Client: What is the target, and where does the antibody meet it?

Consultant: It is tripartite motif-containing protein 2-like from Crassostrea, possibly just one domain. The modelled site consists mainly of strands and loops, mixing hydrophobic, polar and basic side chains. All structures here are computed, and each mutation's effect is inferred from those predictions rather than measured.

Client: The target sequence is: MAENNNGDICVSDRNAGAVVVIDRKGRVRFRYDGTSAGMKGLLSLQCIVTDAWGHIIVADVNNACLHILDQNGNFLRYVDNRKLIKPVGLSIDTKGRLWVALSGTGEIKVIEYLK

The starting antibody Fv is: VH: EVQLQQSGAELVKPGASVKLSCTASGFIFPLYPIHWVKQRPEQGLEWIGRIVPGNGYTKYDPKFQGKATITADTSSNTAYLQLSSLTSEDTAVYYCARLGDDDYWGQGTTLTVSS VL: DIVLTQSQKFMSTSVGDRVSVTCKASQNVYLTLAWYQQKPGQSPKALIYSADNRQSGVPDRFTGSGSGTDFTLTISNVQSEDLAEYFCQQHNGGVYTFGGGTKLEIK

The two are predicted to dock like this:
């Protein structure tokens, strides 16, 4: 799970294939299941990070990509669609670069995702 | 300071098309969805859709599919709303907005469709 | 399609009163509901986000409450400058909709 800059807690609900965003009082603010991005089928979510701008970044194993959302759950873009085989780890470094651990290929990719 | 500056009032004939503009300043334009909202007297506010300027991804209310086209130009920090096949029902004030925990609205553009 | 219903189109009140504007969603929208104020000739102004969080600079006499399908904006100690139309708005599922509005008149 990840804490966003507004105090929201972002967690994965693997059974439902959704990201659940919870406010500071423990209430569900919204859910994201990929349908607003035009995606068919269930998300297979492994990990979540947030950034300094309040984006929510989610690893999607089934589609071999990441999803980037804003604080309101709006889908902004995919990252490296169908190229990130089994993305199982995410982190953001002090330069704002996204580090992705891939169990499918055994490598770590560094991505400048704000372009 | 965040600002959304909209283009001036338009008077157009039925059947024509029009393109309204919304120029952003004070934030990183490609990263935030820009929304368009229609307001007619006694009809309230109607969400048309939004664009993510950095990648051009759009989402529309189904009733504006085919009527509205939302685009953005990141080099000029400007979002556009194009309305086609204009009728008297398109006479309204149109707002652009950045919606979220922090809301910012343009001043509105009055469109009049008159024979 | 999520429909927001504001059952009172017009409301009339006096300075110092307490009024409540209601908004009902056709399905669960969790906390993805905001309240807007619009004065004649002006752009909408956000008052409340995420059901019960006041926007910066909004007086504390404006209070949001509710979750799921039933939401309320309460204006305590109504002031003459509160003459406006009030709208709810939801964004669950990435599609935004607005309520039909409630016009508040001050006697």
């Amino acid at each position: 799970m990840a804490e966003n800059n507004n105090g929201d807690i972002c967690v994965s609900d693997r059974n439902a294939g959704a990201v659940v965003v919870i406010d500071r009082k423990g209430r569900v603010r919204f859910r994201y299941d990929g349908t607003s991005a035009g995606m068919k089928g269930l998300l297979s979510l492994q990990c979540i990070v947030t950034d300094a701008w309040g984006h929510i970044i989610v690893a999607d194993v089934n589609n071999a990509c990441l999803h980037i959302l804003d604080q309101n759950g709006n889908f902004l873009r995919y990252v490296d669609n169908r190229k990130l085989i089994k993305p199982v780890g995410l982190s953001i470094d002090t330069k704002g670069r996204l580090w992705v651990a891939l169990s499918g290929t055994g490598e770590i990719k560094v991505i400048e995702y704000l372009k | 300071e965040v600002q959304l500056q909209q283009s001036g009032a338009e008077l157009v004939k039925p059947g024509a098309s029009v393109k309204l503009s919304c120029t952003a300043s004070g934030f990183i334009f490609p990263l935030y969805p820009i929304h368009w909202v229609k307001q007619r007297p006694e009809q309230g506010l109607e969400w048309i859709g939004r664009i993510v300027p950095g990648n051009g991804y759009t989402k529309y209310d189904p009733k504006f599919q085919g009527k509205a086209t939302i685009t953005a130009d990141t080099s000029s920090n400007t979002a556009y709303l194009q309305l086609s096949s204009l009728t008297s029902e398109d006479t309204a004030v149109y707002y652009c907005a950045r919606l979220g925990d922090d809301d910012y609205w343009g001043q509105g553009t009055t469109l009049t469709v008159s024979s | 399609d999520i429909v927001l219903t504001q059952s009172q189109k017009f409301m009339s009140t006096s300075v110092g009163d307490r009024v409540s504007v209601t908004c009902k969603a056709s399905q669960n929208v969790y906390l993805t509901l905001a309240w807007y104020q619009q004065k004649p000739g002006q752009s909408p102004k956000a008052l409340i986000y995420s059901a019960d969080n006041r926007q910066s600079g909004v007086p504390d006499r404006f209070t949001g409450s509710g979750s799921g399908t039933d939401f309320t904006l309460t204006i305590s100690n109504v002031q003459s400058e509160d003459l406006a139309e009030y709208f709810c708005q939801q964004h669950n599922g990435g599609v935004y909709t607005f309520g039909g509005g409630t016009k508040l008149e001050i006697k």

How do they fit together?

Consultant: Numbering is sequential along each chain. Antibody residues are marked heavy or light, and the rest are the target's. The heavy chain rests against Trp53, Phe75, Leu76 and Leu114. The light chain follows the stretch from Lys25 to Arg31 and also reaches Asn72 and Asn74. Each step is compared with the baseline, the best design so far.

Client: Step 1 is heavy Tyr57→Ile + light Asp52→Tyr. The original tyrosine lies against Phe75, and the aspartate forms salt bridges with Lys25 and Arg27. Does this make the antibody less effective at binding?

Consultant: Yes, it is predicted to be far less effective, with no reliable placement on the target. Losing aromatic packing and charge pairing together may be the reason.

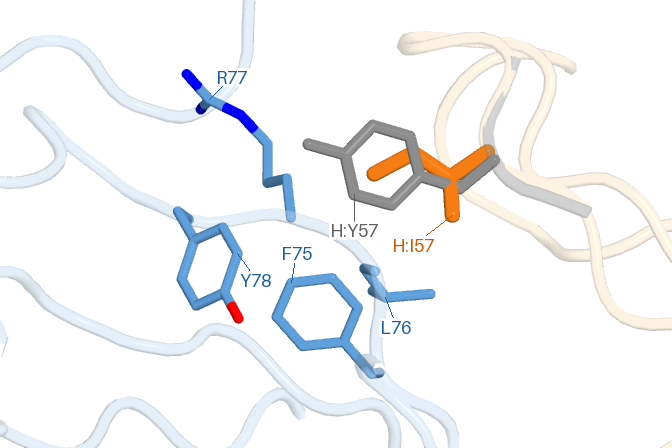
Heavy Tyr57→Ile overlaid near target Phe75 and Leu76, with the old side chain gray, the new one orange and target residues blue. Only one of the repeated predictions is pictured each time, with dashes for its possible hydrogen bonds; some don't hold up in repeat predictions, and the text doesn't count them.

Client: Step 2 is heavy Asp101→Tyr + light Tyr30→His. The aspartate grazes Asn6, Gln71 and Asn72, while light Tyr30 leans on Val28 and Arg31. Is this variant predicted to bind more strongly?

Consultant: No, it is predicted to bind much more weakly, and its position is uncertain. Histidine may cover the strand less well, or the new tyrosine may crowd the polar loop.

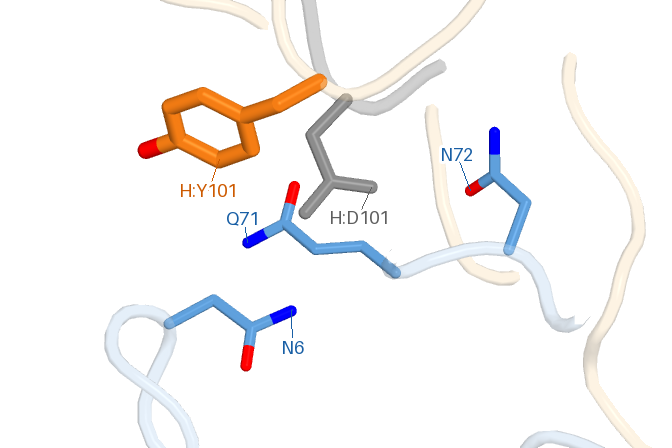
Heavy Asp101→Tyr overlaid near target Asn6, Gln71 and Asn72.

Client: Step 3 is heavy Ile28→Thr + heavy Phe29→Asp, in CDR-H1. The isoleucine touches Trp53, and the phenylalanine has no lasting contact. Would this count as affinity maturation?

Consultant: Yes, predicted affinity rises greatly, and both mutations enter the baseline. Threonine still touches Trp53, aspartate meets that ring and hydrogen-bonds to His55, and heavy Leu31 gains contact with Leu76. The new polar anchor plausibly helps, though neither mutation is tested alone.

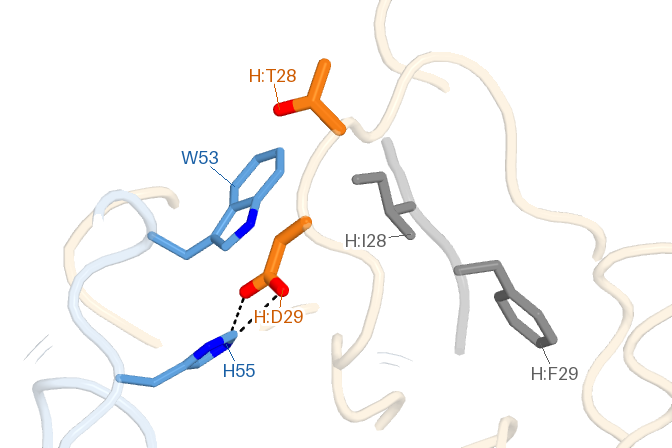
Heavy Ile28→Thr + heavy Phe29→Asp, with both designs superimposed beside target Trp53 and His55.

Client: Step 4 is heavy Pro30→Val + heavy Asn55→Trp. Proline sits against Trp53 and Leu114, and asparagine hydrogen-bonds to the Leu76 backbone. Does the association become less stable?

Consultant: Yes, far less stable in the prediction. Tryptophan reaches Arg77 but gives up the backbone bond, valine only brushes Leu114, and heavy Asp29 loses Trp53 and His55. Proline may have been holding CDR-H1 in shape.

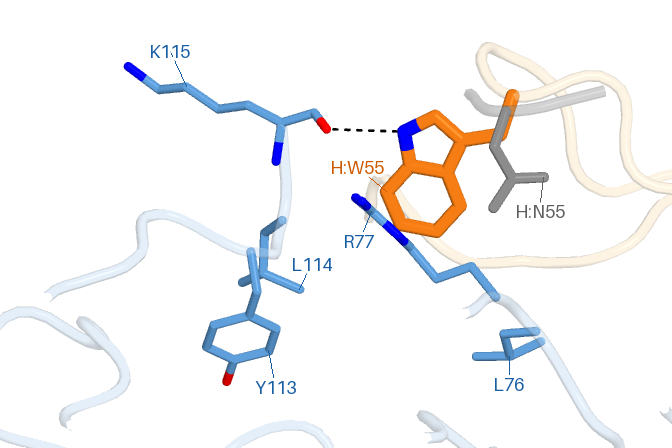
Heavy Asn55→Trp beside target Leu76, Arg77 and Leu114.

Client: Step 5 is heavy Thr28→Leu + heavy Val52→Gln. Threonine contacts Trp53, and valine contacts Leu76. Does this weaken or strengthen binding?

Consultant: It sharply weakens predicted binding. Glutamine bonds to the Leu76 backbone and other contacts appear, but the antibody shifts, and heavy positions 28 and 29 let go of the target. The gains apparently cannot replace the hold on Trp53 and His55.

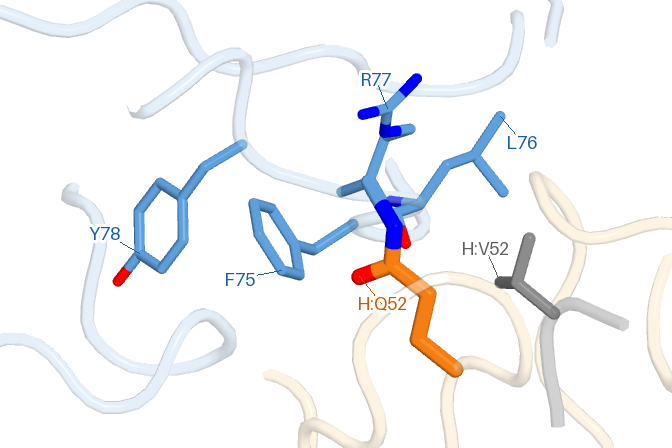
Heavy Val52→Gln beside target Phe75, Leu76 and Arg77.

Client: Step 6 is heavy Val52→Ser + light Tyr30→Arg, replacing the valine on Leu76 and the ring on Val28 and Arg31. Will the target be bound less tightly?

Consultant: Yes, much less tightly by prediction, and no dependable arrangement emerges. Serine offers little hydrophobic surface, and arginine may be repelled by this basic strand.

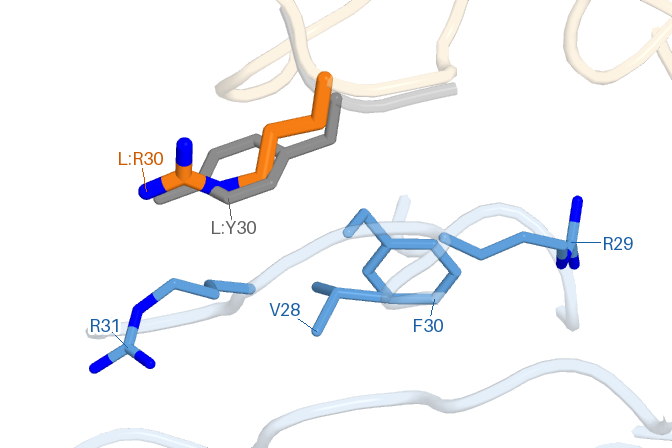
Light Tyr30→Arg overlaid near target Val28, Arg29 and Arg31.

Client: Step 7 is heavy Arg50→Trp + light Tyr96→Leu. Arginine skims Asn74 and Phe75, while tyrosine rests on Asn74 and hydrogen-bonds to it. Is the antibody left less effective at binding?

Consultant: Yes, it is expected to be far less effective. Tryptophan settles against Phe75, but leucine makes no lasting contact. Heavy Leu31 also loses Leu76, and heavy Asp101 loses a bond to Gln71. The extra aromatic packing probably cannot repay these losses.

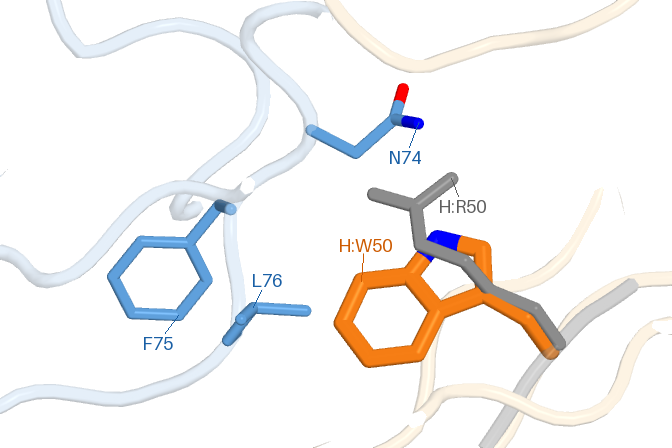
Heavy Arg50→Trp beside target Asn74, Phe75 and Leu76.

Client: Step 8 is heavy Pro33→Asp + heavy Gly100→Pro. The existing proline touches Leu76, and glycine hardly reaches Asn72. Is stronger binding predicted?

Consultant: Yes, modelled binding is stronger, and both mutations join the baseline. The new proline presses against Asn72, while hydrogen bonds form from heavy Arg50 to the Phe75 backbone and from heavy Asp101 to Asn72. Proline may steady CDR-H3. The new aspartate lies near the similarly charged Asp70, so its contacts explain no benefit.

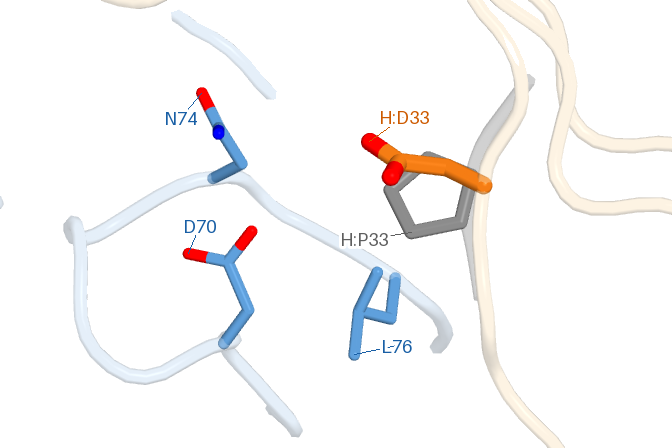
Heavy Pro33→Asp beside target Asp70, Asn74 and Leu76.

Client: Step 9 is light Tyr30→Arg + light Leu31→Phe. Tyrosine covers Val28, Phe30 and Arg31. Leucine lies along Arg27 to Arg29, bonding backbone to backbone with Arg29. Would this mature affinity?

Consultant: No, computed affinity erodes severely, leaving no trustworthy placement. Both variants with arginine here fare badly, which fits charge repulsion, although each carries a second mutation.

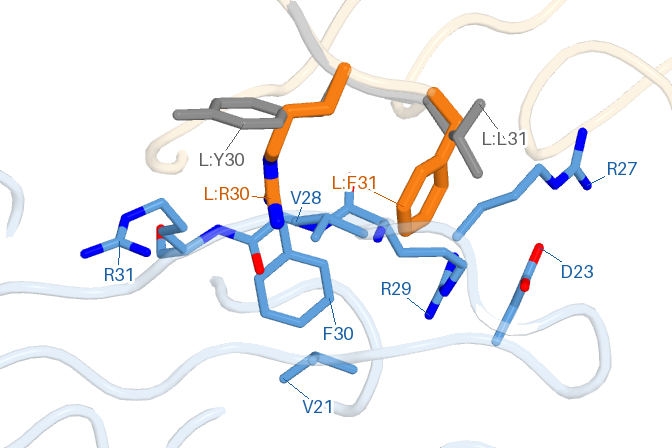
Light Tyr30→Arg + light Leu31→Phe overlaid along target Arg27 to Arg31.

Client: Step 10 is heavy Thr28→Asp + heavy Asp29→Phe. The threonine's backbone bonds to Trp53, and the existing aspartate touches Trp53 and bonds to His55. Is the complex destabilized?

Consultant: Yes, it is predicted to be much less stable, with no clear binding geometry. This suggests that an aspartate one position earlier cannot stand in for the one facing His55.

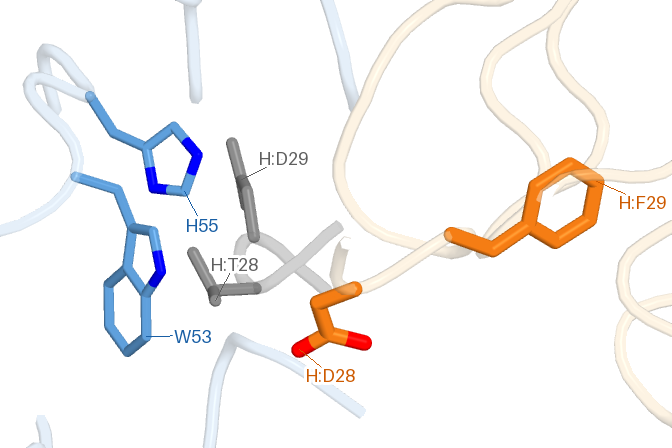
Heavy Thr28→Asp + heavy Asp29→Phe overlaid near target Trp53 and His55.

Client: Step 11 is heavy Gly54→Phe + heavy Lys59→Leu. Glycine has no consistent partner, and lysine just brushes Ser36. Does binding weaken or strengthen?

Consultant: It strengthens in the prediction, and the baseline takes both mutations. Phenylalanine lies against Arg77, Leu114 and Lys115, while leucine still only brushes Ser36. The ring probably covers Leu114 and the hydrocarbon stems of the basic residues, outweighing a few contacts lost in CDR-H1 and CDR-L1. Removing the lysine's charge could also contribute.

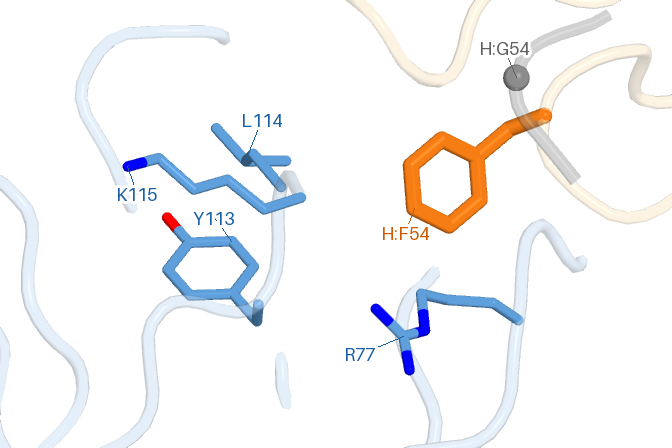
Heavy Gly54→Phe beside target Arg77, Leu114 and Lys115.

Client: Step 12 is light Leu31→Met + light Tyr96→Phe. Leucine spans Arg27 to Arg29, and tyrosine bonds to Asn74. Will the target be held less tightly?

Consultant: Yes, a looser hold is predicted. Methionine keeps the Arg29 backbone bond but misses Val28. Phenylalanine still touches Asn74, yet lacks the hydroxyl to bond with it. Either loss could account for the decline.

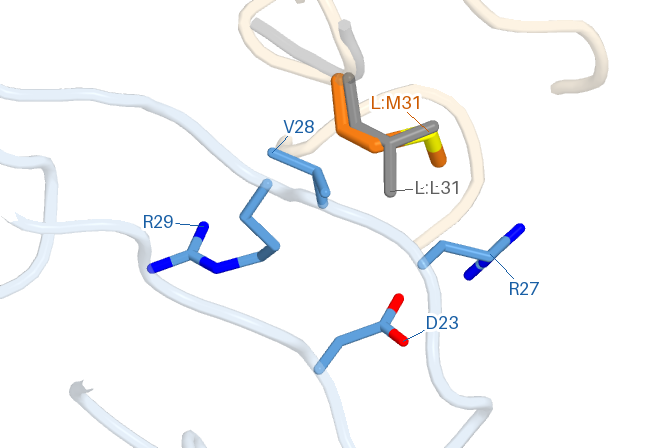
Light Leu31→Met beside target Arg27, Val28 and Arg29.

Client: Step 13 is heavy Leu59→Thr + heavy Leu99→Ser. These leucines only graze Ser36 and Asn74, respectively. Does the antibody bind less effectively?

Consultant: Yes, less effectively as modelled. Threonine has no steady partner, and serine skims Asn72. Despite gains elsewhere, heavy Arg50 loses Asn74 and heavy Pro100 loses Asn72, so one or both leucines may support neighbouring residues.

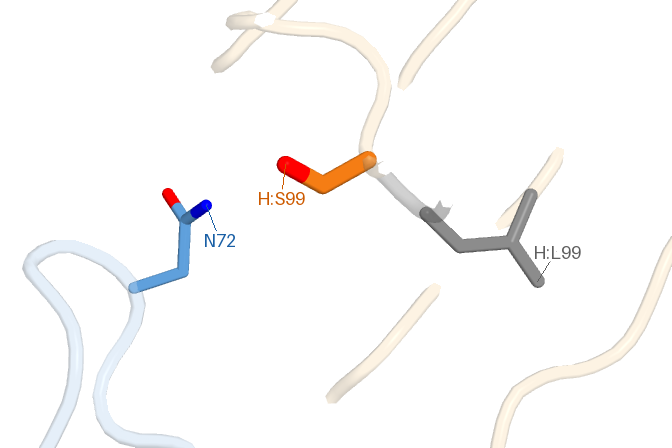
Heavy Leu99→Ser beside target Asn72.

Client: Step 14 is heavy Phe54→Arg + heavy Leu99→Ile. The ring covers Arg77, Leu114 and Lys115, and leucine scarcely meets Asn74. Is this variant predicted to bind more strongly?

Consultant: No, it appears comparable, so the baseline stays. Arginine bonds to the Leu114 backbone and rests on Lys115, while isoleucine makes no regular contact. The hydrogen bond may offset the reduced packing.

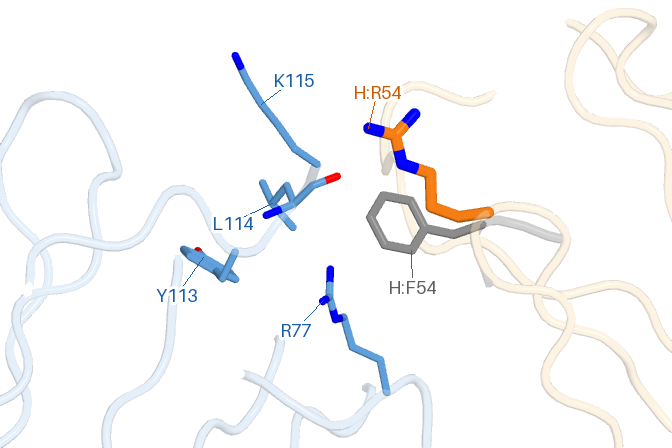
Heavy Phe54→Arg beside target Arg77, Leu114 and Lys115.

Client: Step 15 is heavy Tyr57→Leu + light Leu31→Tyr. Heavy Tyr57 touches Phe75 and bonds to the Ser36 backbone, and light Leu31 lines Arg27 to Arg29. Is this an affinity-maturing change?

Consultant: No, predicted affinity erodes. The new leucine touches Phe75 and Leu76 but cannot bond to Ser36. The new tyrosine keeps Arg27 and Arg29 but misses Val28. Those losses seem to outweigh a regained salt bridge between light Asp52 and Lys25.

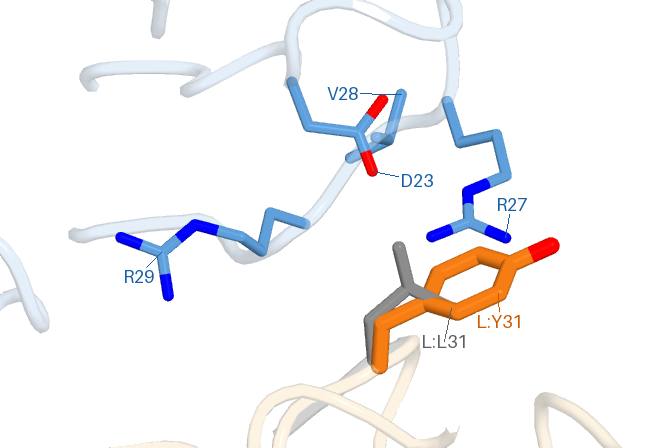
Light Leu31→Tyr beside target Arg27, Val28 and Arg29.

Client: Step 16 is heavy Phe54→Arg + heavy Asp101→Glu. Phenylalanine contacts Arg77, Leu114 and Lys115, and aspartate bonds to Gln71 and Asn72. Does this weaken or strengthen binding?

Consultant: Neither; predicted binding is steady, and the baseline is unchanged. Arginine again finds the Leu114 backbone, and glutamate keeps only the Gln71 bond, suggesting that the Asn72 bond is dispensable here.

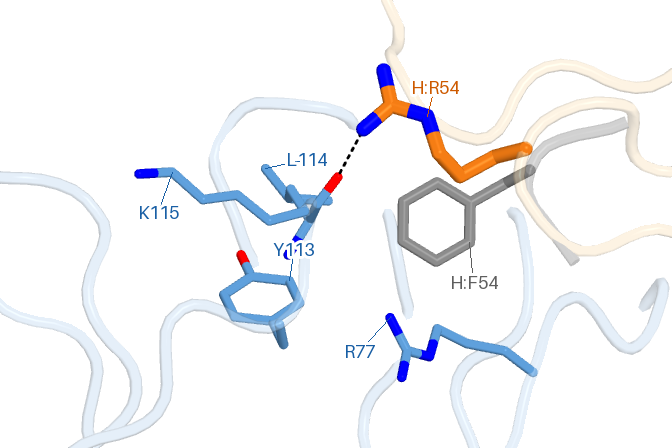
Heavy Phe54→Arg with target Arg77 and Tyr113 to Lys115.

Client: Which design is best overall?

Consultant: The baseline from step 11: VH: EVQLQQSGAELVKPGASVKLSCTASGFTDPLYDIHWVKQRPEQGLEWIGRIVPFNGYTLYDPKFQGKATITADTSSNTAYLQLSSLTSEDTAVYYCARLPDDDYWGQGTTLTVSS VL: DIVLTQSQKFMSTSVGDRVSVTCKASQNVYLTLAWYQQKPGQSPKALIYSADNRQSGVPDRFTGSGSGTDFTLTISNVQSEDLAEYFCQQHNGGVYTFGGGTKLEIK

It carries Ile28→Thr + Phe29→Asp + Pro33→Asp + Gly54→Phe + Lys59→Leu + Gly100→Pro, all in the heavy chain. It is predicted to bind far better than the starting antibody, with a confidently modelled interface.

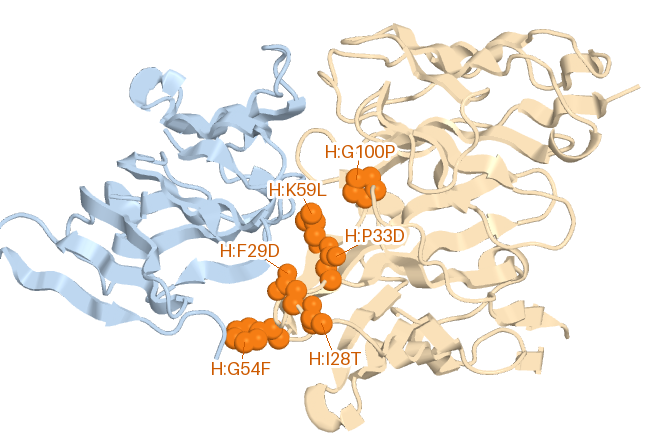
The final complex, with the target pale blue, the antibody pale orange and side chains that differ from the start as orange spheres.

Client: What does this target want from a binder?

Consultant: The mutations come in pairs, so individual preferences are inferences. In the heavy chain, the predictions favor Thr28 with Asp29 beside target Trp53 and His55, and Pro30 next to them. Hydrophobic heavy Leu31 and Val52 cover target Leu76, while heavy Arg50, Asn55 and Tyr57 supply hydrogen bonds to the target's backbone. Heavy position 54 suits a large side chain reaching Leu114 and Lys115, either phenylalanine or arginine. The loop at Gln71 and Asn72 suits an acid at heavy 101 and proline at heavy 100, the latter tested only with heavy Asp33.

In the light chain, they favor the original residues: aromatic Tyr30 and branched Leu31 against target Val28, acidic Asp52 facing target Arg27, and Tyr96 offering its hydroxyl to target Asn74.

They disfavor pairs that add positive charge at light 30, put polar residues at heavy 52, or shrink the leucines at heavy 59 and 99. They also weigh against new packing that comes at the cost of the hydrogen bonds to His55 or Asn74.